# Redesigning a minibinder against PuuR

The target was the HTH-type transcriptional regulator PuuR from Eubacteriales.

Target sequence: MQAENYIIAKIEKLCEKKNISRYRLAQKSGIAQSSISTLLNRKSVPTIQTLEKICDGLDITLAQFFTEDEEYPDLTSDQKQLLSDWNAMDDHQKELVKAYIQGVIRK

Starting minibinder: SEEELEEIRRQRIIKVVKLQGEVLVKRGGVPEEEVEKFLRFLEDTPMTPELVLDTMRDFVEDLAKKYPSPELRRIVRAILREIERQKRILEALR

Computed backbone of the complex, before any changes:
């Protein structure tokens, strides 16, 4: 899916930008090395909980993860709109959306 | 192809790292299972050759903190020098 490709590519880009190795990411996130490997091989869809742990390991918030710091050339207008909508939400709205996304991705 | 050359370079570096892993266990006092788990991670995770070297650097620096001994520190310093040498070789090939 386009969303998974965006998320994995963003994780890779943030690691590069922050000079964080794959080993350090697993350590700082509290995620097993095998799980990081599976994720980066695009063999699994990260849950919201997994993404939150990764953001903690990168010292950013989930909102910052989705904020446009650098442009991805292949973002669709739908993807850009999703990020804009996310940034407009308060904390309560974000919790509702997190729960909904988790339910949709797990099916 | 360039992808094939990158994989060859990556595999060459992994071979060096595996030899260093043997020294970490045999002389450094690092548990064998810890090194084996890390080496599997290196092999299984998508990485450029340069990133393999950066990943090994982080691992051995953490080992020196976790298992403080003069012998392990000497081994880690030698590994770090070899990592820098390999980075210069990769840079020259670019």

All structures and effects on binding described here came from computation, and none was measured in an experiment.

## Round 1: Thr45 to Ser

The binder's Thr45, in the loop between its second and third helices, lay against the target's Arg22 and Ser37 and hydrogen-bonded to Ser37. Changing it to Ser was predicted to impair binding severely, and the starting design remained the current lead.

The variant could not be placed reliably on the target. Serine keeps the hydroxyl but lacks threonine's methyl group, which may have filled space or held the hydroxyl in position.

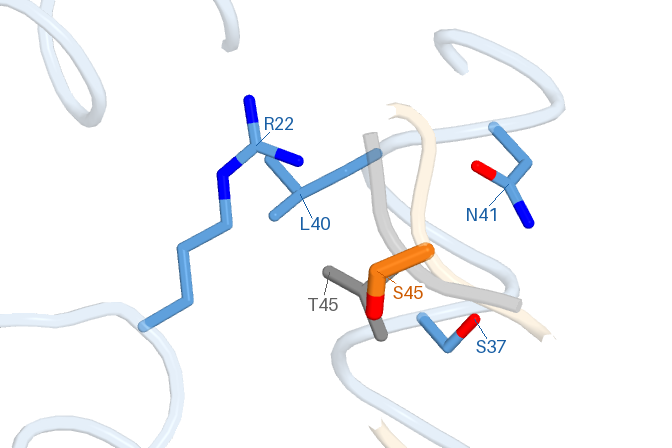
Thr45 to Ser near Arg22, Ser37, Leu40 and Asn41, with the old side chain gray, the new one orange and target residues blue. Throughout, dashed lines are the polar contacts of just the one model drawn; some don't hold up in repeat predictions, and the text doesn't count them.

## Round 2: Phe59 to Lys

Phe59, on the binder's third helix, rested against the target's Tyr23. With Lys in its place, predicted affinity was far lower, and the change was dropped.

No dependable model of the complex emerged. A flexible, charged chain is probably a poor substitute for a flat, nonpolar ring beside a tyrosine.

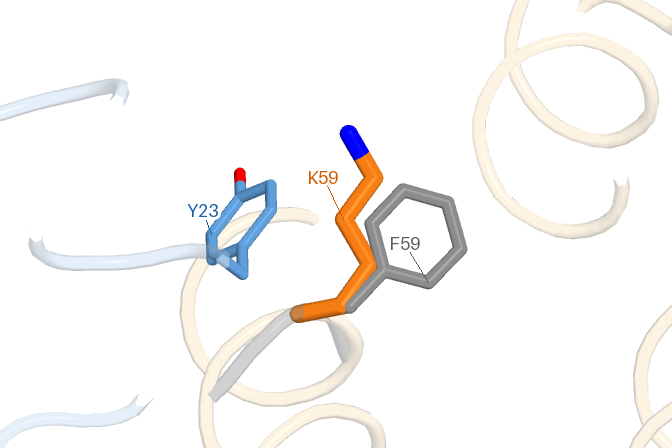
Phe59 to Lys beside the target's Tyr23, with the variant laid onto the earlier pose.

## Round 3: Asp44 to Asn and Phe59 to His

Asp44, on the binder's second helix, hydrogen-bonded through its backbone to the target's Ser37 and Asn41, while Phe59 met the target's Tyr23. The pair of changes ranked far below the current lead and was discarded.

The binding position became uncertain. Histidine is aromatic but smaller and more polar than phenylalanine, so this fit a need for a nonpolar ring at 59, although Asn44 may also have contributed.

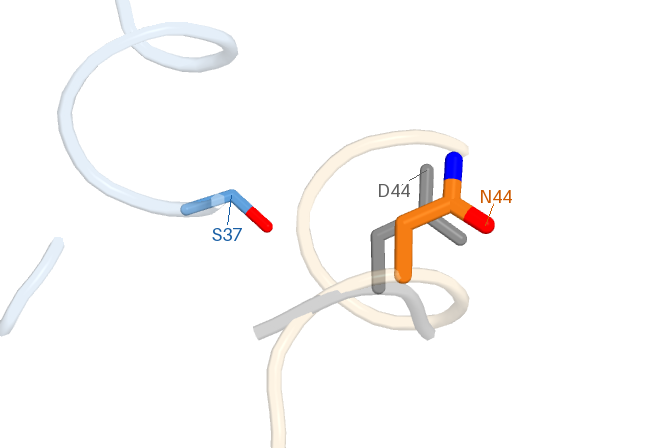
Asp44 to Asn near the target's Ser37, superimposed on the earlier pose.

## Round 4: Pro46 to Arg and Leu51 to Gln

The binder's loop residue Pro46 sat against the target's Leu40 and Asn41, and Leu51, on the third helix, against the target's Ser21 and Arg22. Predicted affinity was essentially unchanged, so neither change was kept.

Arg46 made a backbone hydrogen bond to Asn41, Gln51 only grazed Arg22, and the binder's Phe41 lost contact with the target's Tyr23. The new bond may have offset the lost packing.

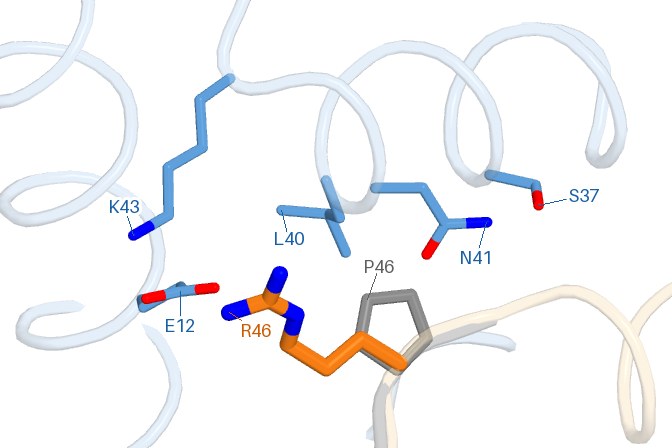
Pro46 to Arg among the target's Glu12, Ser37, Leu40, Asn41 and Lys43.

## Round 5: Phe38 to Tyr and Phe41 to Leu

Both phenylalanines belonged to the binder's second helix. Phe38 touched the target's Tyr23, and Phe41 spanned its Arg22, Tyr23, Gln33, Ile36 and Ser37. Together the changes were computed to be highly unfavorable, and the current lead stood.

The modelled complex was too uncertain to interpret. Leucine may have underfilled the space around Phe41, or the added hydroxyl at 38 may have been hard to accommodate.

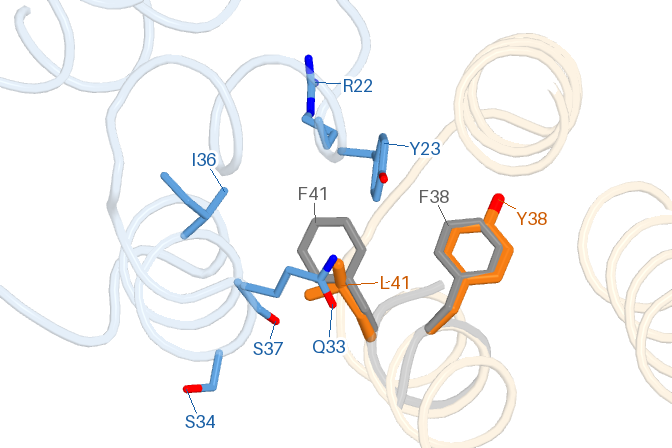
Phe38 to Tyr and Phe41 to Leu, laid onto the earlier pose near the target's Arg22, Tyr23, Gln33, Ile36 and Ser37.

## Round 6: Pro46 to Ser and Leu51 to Trp

Pro46 again started against the target's Leu40 and Asn41, and Leu51 against its Ser21 and Arg22. This combination ranked much lower and was set aside.

It had no trustworthy bound arrangement. Round 4 had shown that both original residues could be replaced, so the trouble probably lay in these particular substitutes, perhaps tryptophan's bulk or a loop loosened by serine.

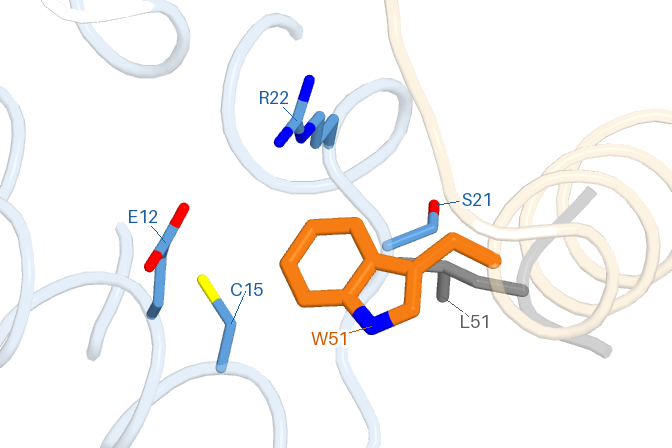
Leu51 to Trp near the target's Glu12, Cys15, Ser21 and Arg22.

## Round 7: Pro46 to Asp and Asp62 to Gln

Pro46 contacted the target's Leu40 and Asn41. Asp62, on the binder's third helix, lay against the target's Tyr23, hydrogen-bonded to Tyr23 and Gln27, and formed a salt bridge with Arg24. The changes were predicted to impair binding greatly and were not adopted.

No clear binding mode was found. Neutral glutamine cannot form a salt bridge, which is a plausible cause, but a charge beside Leu40 could also have been costly.

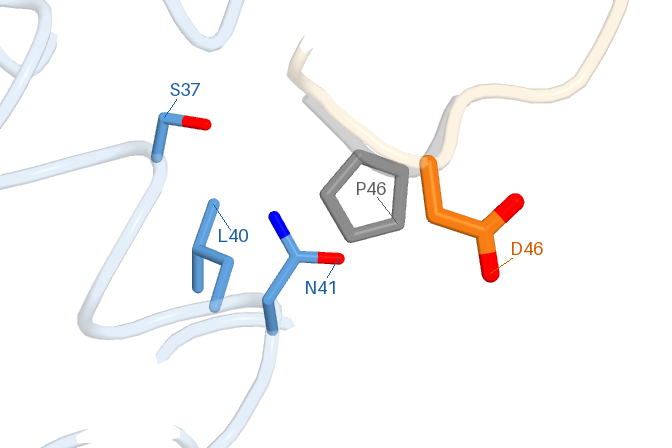
Pro46 to Asp near the target's Ser37, Leu40 and Asn41, overlaid on the earlier pose.

## Round 8: Lys37 to Arg and Asp58 to Phe

Lys37, on the binder's second helix, just brushed the target's Gln33. Asp58, on the third, hydrogen-bonded to the target's Ser21, leaned on Tyr23 and Arg24, and paired with Arg24's charge. Predicted affinity fell sharply, leaving the current lead in place.

The variant's placement was unreliable. Lys to Arg is a mild swap, so suspicion fell on phenylalanine, which can make neither of aspartate's polar bonds, though it was not tested alone.

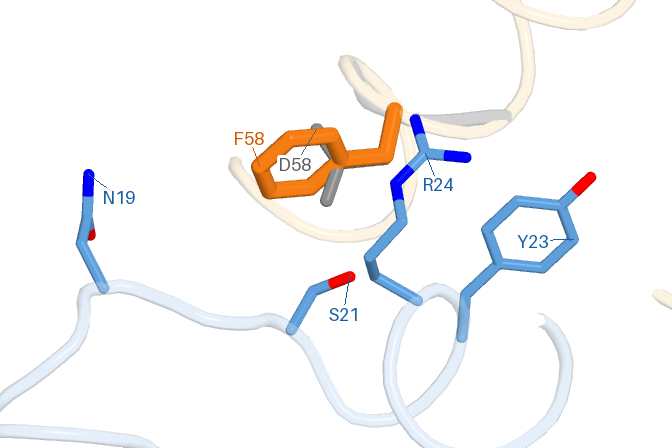
Asp58 to Phe near the target's Asn19, Ser21, Tyr23 and Arg24, laid onto the earlier pose.

## Round 9: Asp54 to Phe

Asp54, on the binder's third helix, made only glancing contact with the target's Asn19 and Ser21. Phe here was predicted to improve binding, and the variant became the current lead.

The ring settled against the target's loop of Asn19, Ile20 and Ser21, while the binder's Leu51 eased away from Arg22. Unlike Asp58, this aspartate had no salt bridge to the target to lose, and a large nonpolar side chain probably covered surface that had gone unused.

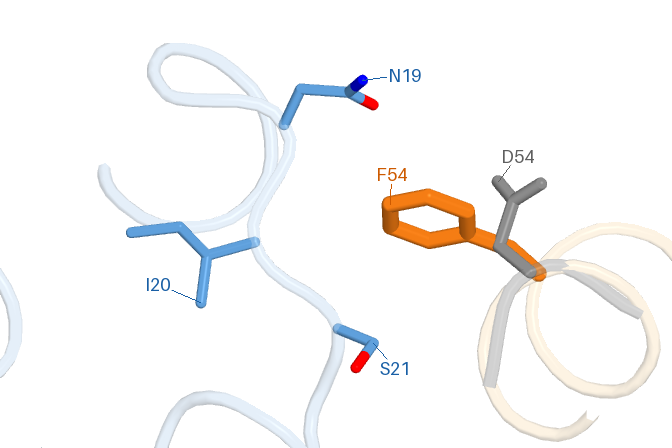
Asp54 to Phe beside the target's Asn19, Ile20 and Ser21.

## Round 10: Phe38 to Val

The binder's Phe38 lay against the target's Tyr23. Valine there was computed to be strongly unfavorable, so Phe38 stayed.

The complex could no longer be modelled with confidence. Valine is nonpolar but short and poorly suited to helices, so hydrophobicity alone seemed insufficient at this position.

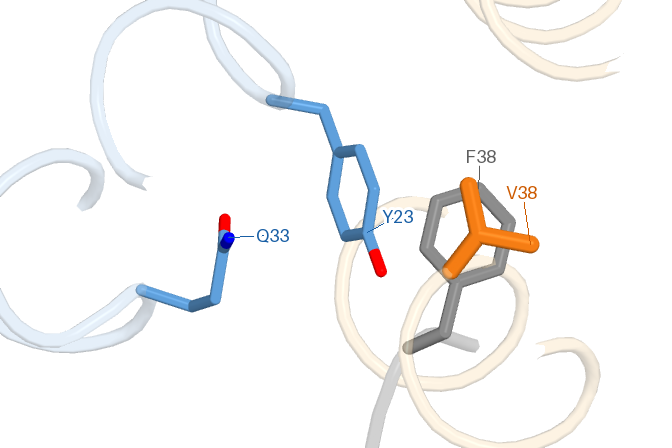
Phe38 to Val near the target's Tyr23 and Gln33.

## Round 11: Thr45 to Tyr

Thr45 nestled against the target's Arg22 and Ser37, with a hydrogen bond to the latter. The Tyr variant ranked far lower and was abandoned.

Its position on the target was unresolved. With both smaller serine and larger tyrosine faring badly, this loop site appeared to need a close match to threonine's shape.

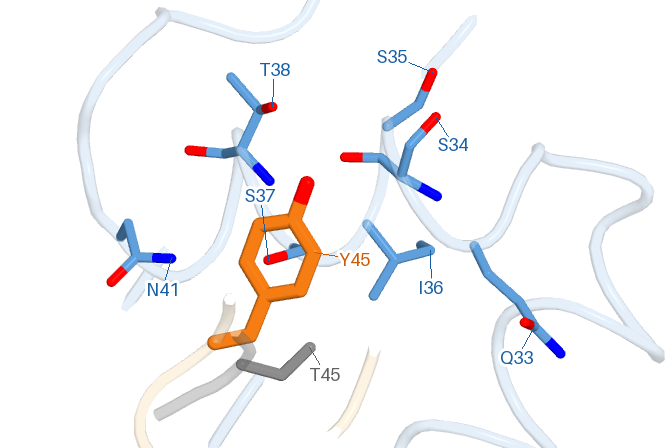
Thr45 to Tyr, overlaid on the earlier pose near the target's Gln33 to Thr38 stretch and Asn41.

## Round 12: Lys37 to Glu and Leu42 to Ala

On the binder's second helix, Lys37 skimmed the target's Gln33, and Leu42 had no consistent contact with the target. Predicted affinity was higher, and both changes passed into the current lead.

Glu37 sat more fully against Gln33, while Ala42 stayed out of contact. Elsewhere, Asp44 lost its backbone hydrogen bond to the target's Ser37, Thr45 its packing against Ser37, and Asp62 its hydrogen bond to Gln27. An acidic residue may suit this arginine-bearing face, but the contacts did not clearly explain the gain, and neither change could take sole credit.

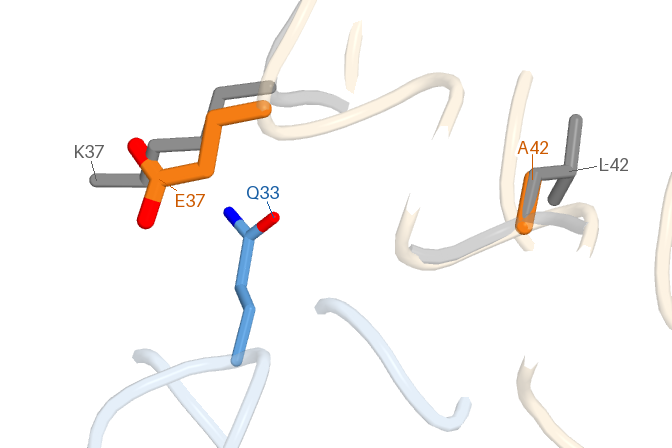
Lys37 to Glu and Leu42 to Ala, with the target's Gln33.

## Round 13: Val23 to Ala and Leu51 to Gln

The binder's Val23, on its first helix, made no lasting contact with the target, and Leu51 by now only brushed the target's Arg22. The pair was computed to be favorable and was carried forward as the current lead.

Ala23 made no regular contact either, and Gln51 was just as marginal as the leucine, but Thr45 regained its packing against the target's Ser37. The benefit may have come indirectly, through a small adjustment of the binder's fold, and could not be assigned to either change.

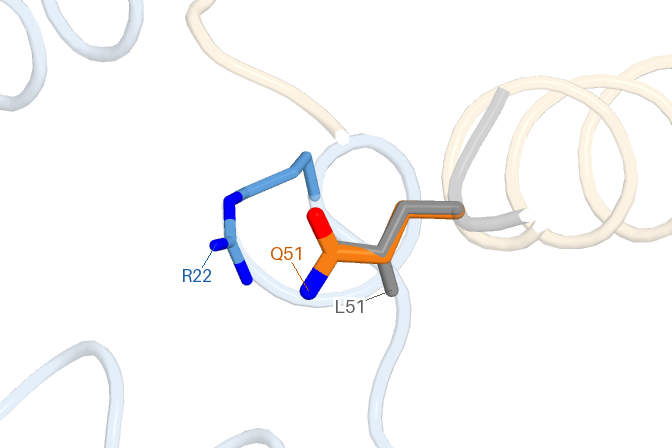
Leu51 to Gln beside the target's Arg22.

## Round 14: Glu37 to Lys and Thr55 to Asp

Glu37 rested on the target's Gln33, and Thr55, on the binder's third helix, on the target's Tyr23. The variant ranked about level with the current lead, which was retained.

Lys37 made only faint contact with Gln33. Asp55 reached the target's Ser21, Arg22 and Tyr23 and hydrogen-bonded to the backbone of the last two. Aspartate suits the exposed backbone amides at the start of a helix, so a gain there may have cancelled a loss at 37, or both effects may have been small.

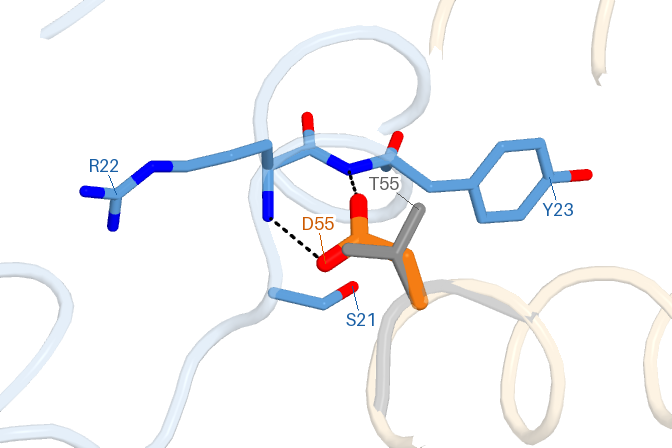
Thr55 to Asp near the target's Ser21, Arg22 and Tyr23.

## Round 15: Phe38 to Met and Asp58 to Asn

Phe38 met the target's Tyr23, while Asp58 touched Tyr23, hydrogen-bonded to Ser21 and formed its salt bridge with Arg24. These changes were predicted to impair binding badly, and both were dropped.

No credible bound structure resulted. Methionine gives up the aromatic ring, and asparagine keeps aspartate's shape without its charge. Either loss could have been responsible.

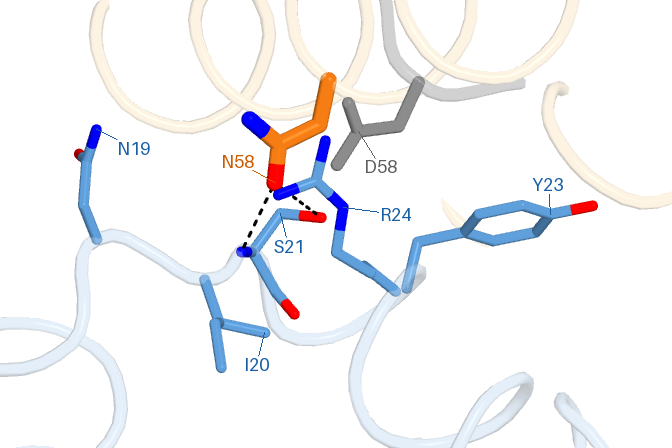
Asp58 to Asn among the target's Asn19, Ile20, Ser21, Tyr23 and Arg24.

## Round 16: Glu37 to Thr and Asp58 to Leu

Glu37 lay against the target's Gln33, and Asp58 engaged its Ser21, Tyr23 and Arg24. Predicted affinity was much lower, so the current lead was kept.

The binding geometry was again uncertain. Every variant that removed the charge at 58 had fared poorly, suggesting that the salt bridge mattered, although each also carried a second change.

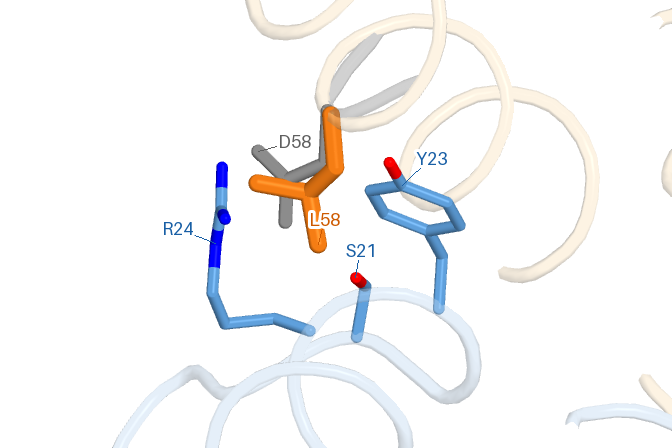
Asp58 to Leu near the target's Ser21, Tyr23 and Arg24, superimposed on the earlier pose.

## Round 17: Asp44 to Glu and Gln51 to Asn

Asp44 hydrogen-bonded through its backbone to the target's Asn41, and Gln51 lightly touched the target's Arg22. The changes were computed to be roughly neutral and were not carried forward.

Glu44 preserved the bond, as might be expected of a backbone interaction. Asn51 added hydrogen bonds to the target's Glu16 and Arg22, perhaps to little effect because exposed polar groups already bond well with water.

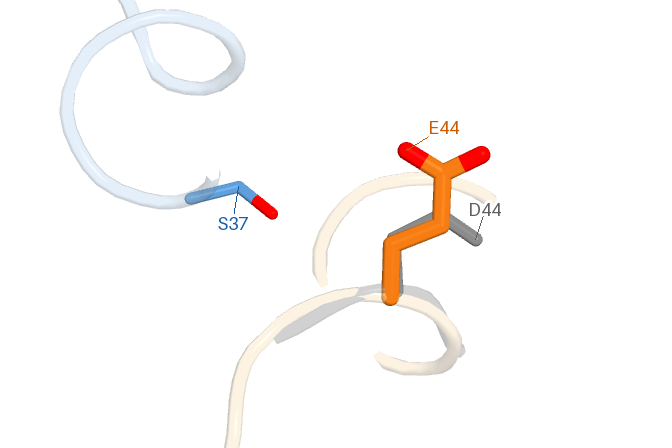
Asp44 to Glu near the target's Ser37.

## Round 18: Glu3 to Ala

Glu3, near the start of the binder's first helix, had no persistent contact with the target. Alanine left predicted affinity about the same, and the current lead was unchanged.

Ala3 also stayed clear of the target, which probably explains the lack of effect.

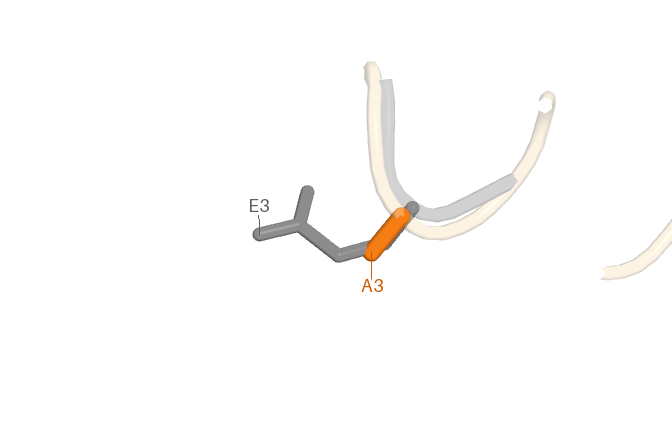
Glu3 to Ala, with no target residue close enough to be drawn.

## The best design and what PuuR wants

The best design came from round 13 and carried Val23 to Ala, Lys37 to Glu, Leu42 to Ala, Leu51 to Gln and Asp54 to Phe. It ranked far higher than the starting design, with a confidently predicted interface.

Final minibinder: SEEELEEIRRQRIIKVVKLQGEALVKRGGVPEEEVEEFLRFAEDTPMTPEQVLFTMRDFVEDLAKKYPSPELRRIVRAILREIERQKRILEALR

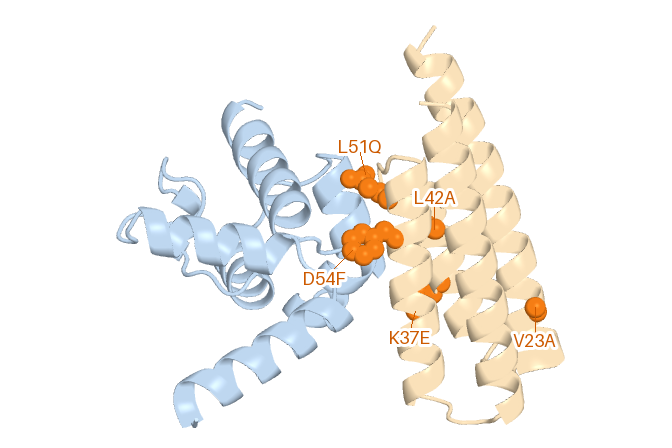
The final complex, with the target pale blue, the binder pale orange and side chains that differ from the start as orange spheres.

The predictions favored phenylalanines around the target's Tyr23. The binder's Phe38 and Phe59 each had direct support from a single change, while Phe41, which also reached the target's Arg22, Gln33, Ile36 and Ser37, was replaced only in combination. Another phenylalanine at 54, covering the target's Asn19 to Ser21 loop, gave the only predicted gain traceable to one change.

They also favored aspartates at binder positions 58 and 62, facing the target's Arg24, though that evidence came from paired changes. In the binder's loop, position 45 called for threonine against the target's Arg22 and Ser37, and Pro46 remained a sound choice against Leu40 and Asn41.

Binder positions 37, 44, 51 and 55 accepted some polar alternatives, although extra hydrogen bonds there brought no net predicted gain. Glu37 with Ala42, and Ala23 with Gln51, were favored as pairs. The changes to avoid, by these predictions, were shrinking or charging the rings around the target's Tyr23, resizing Thr45, and neutralizing the acids opposite Arg24.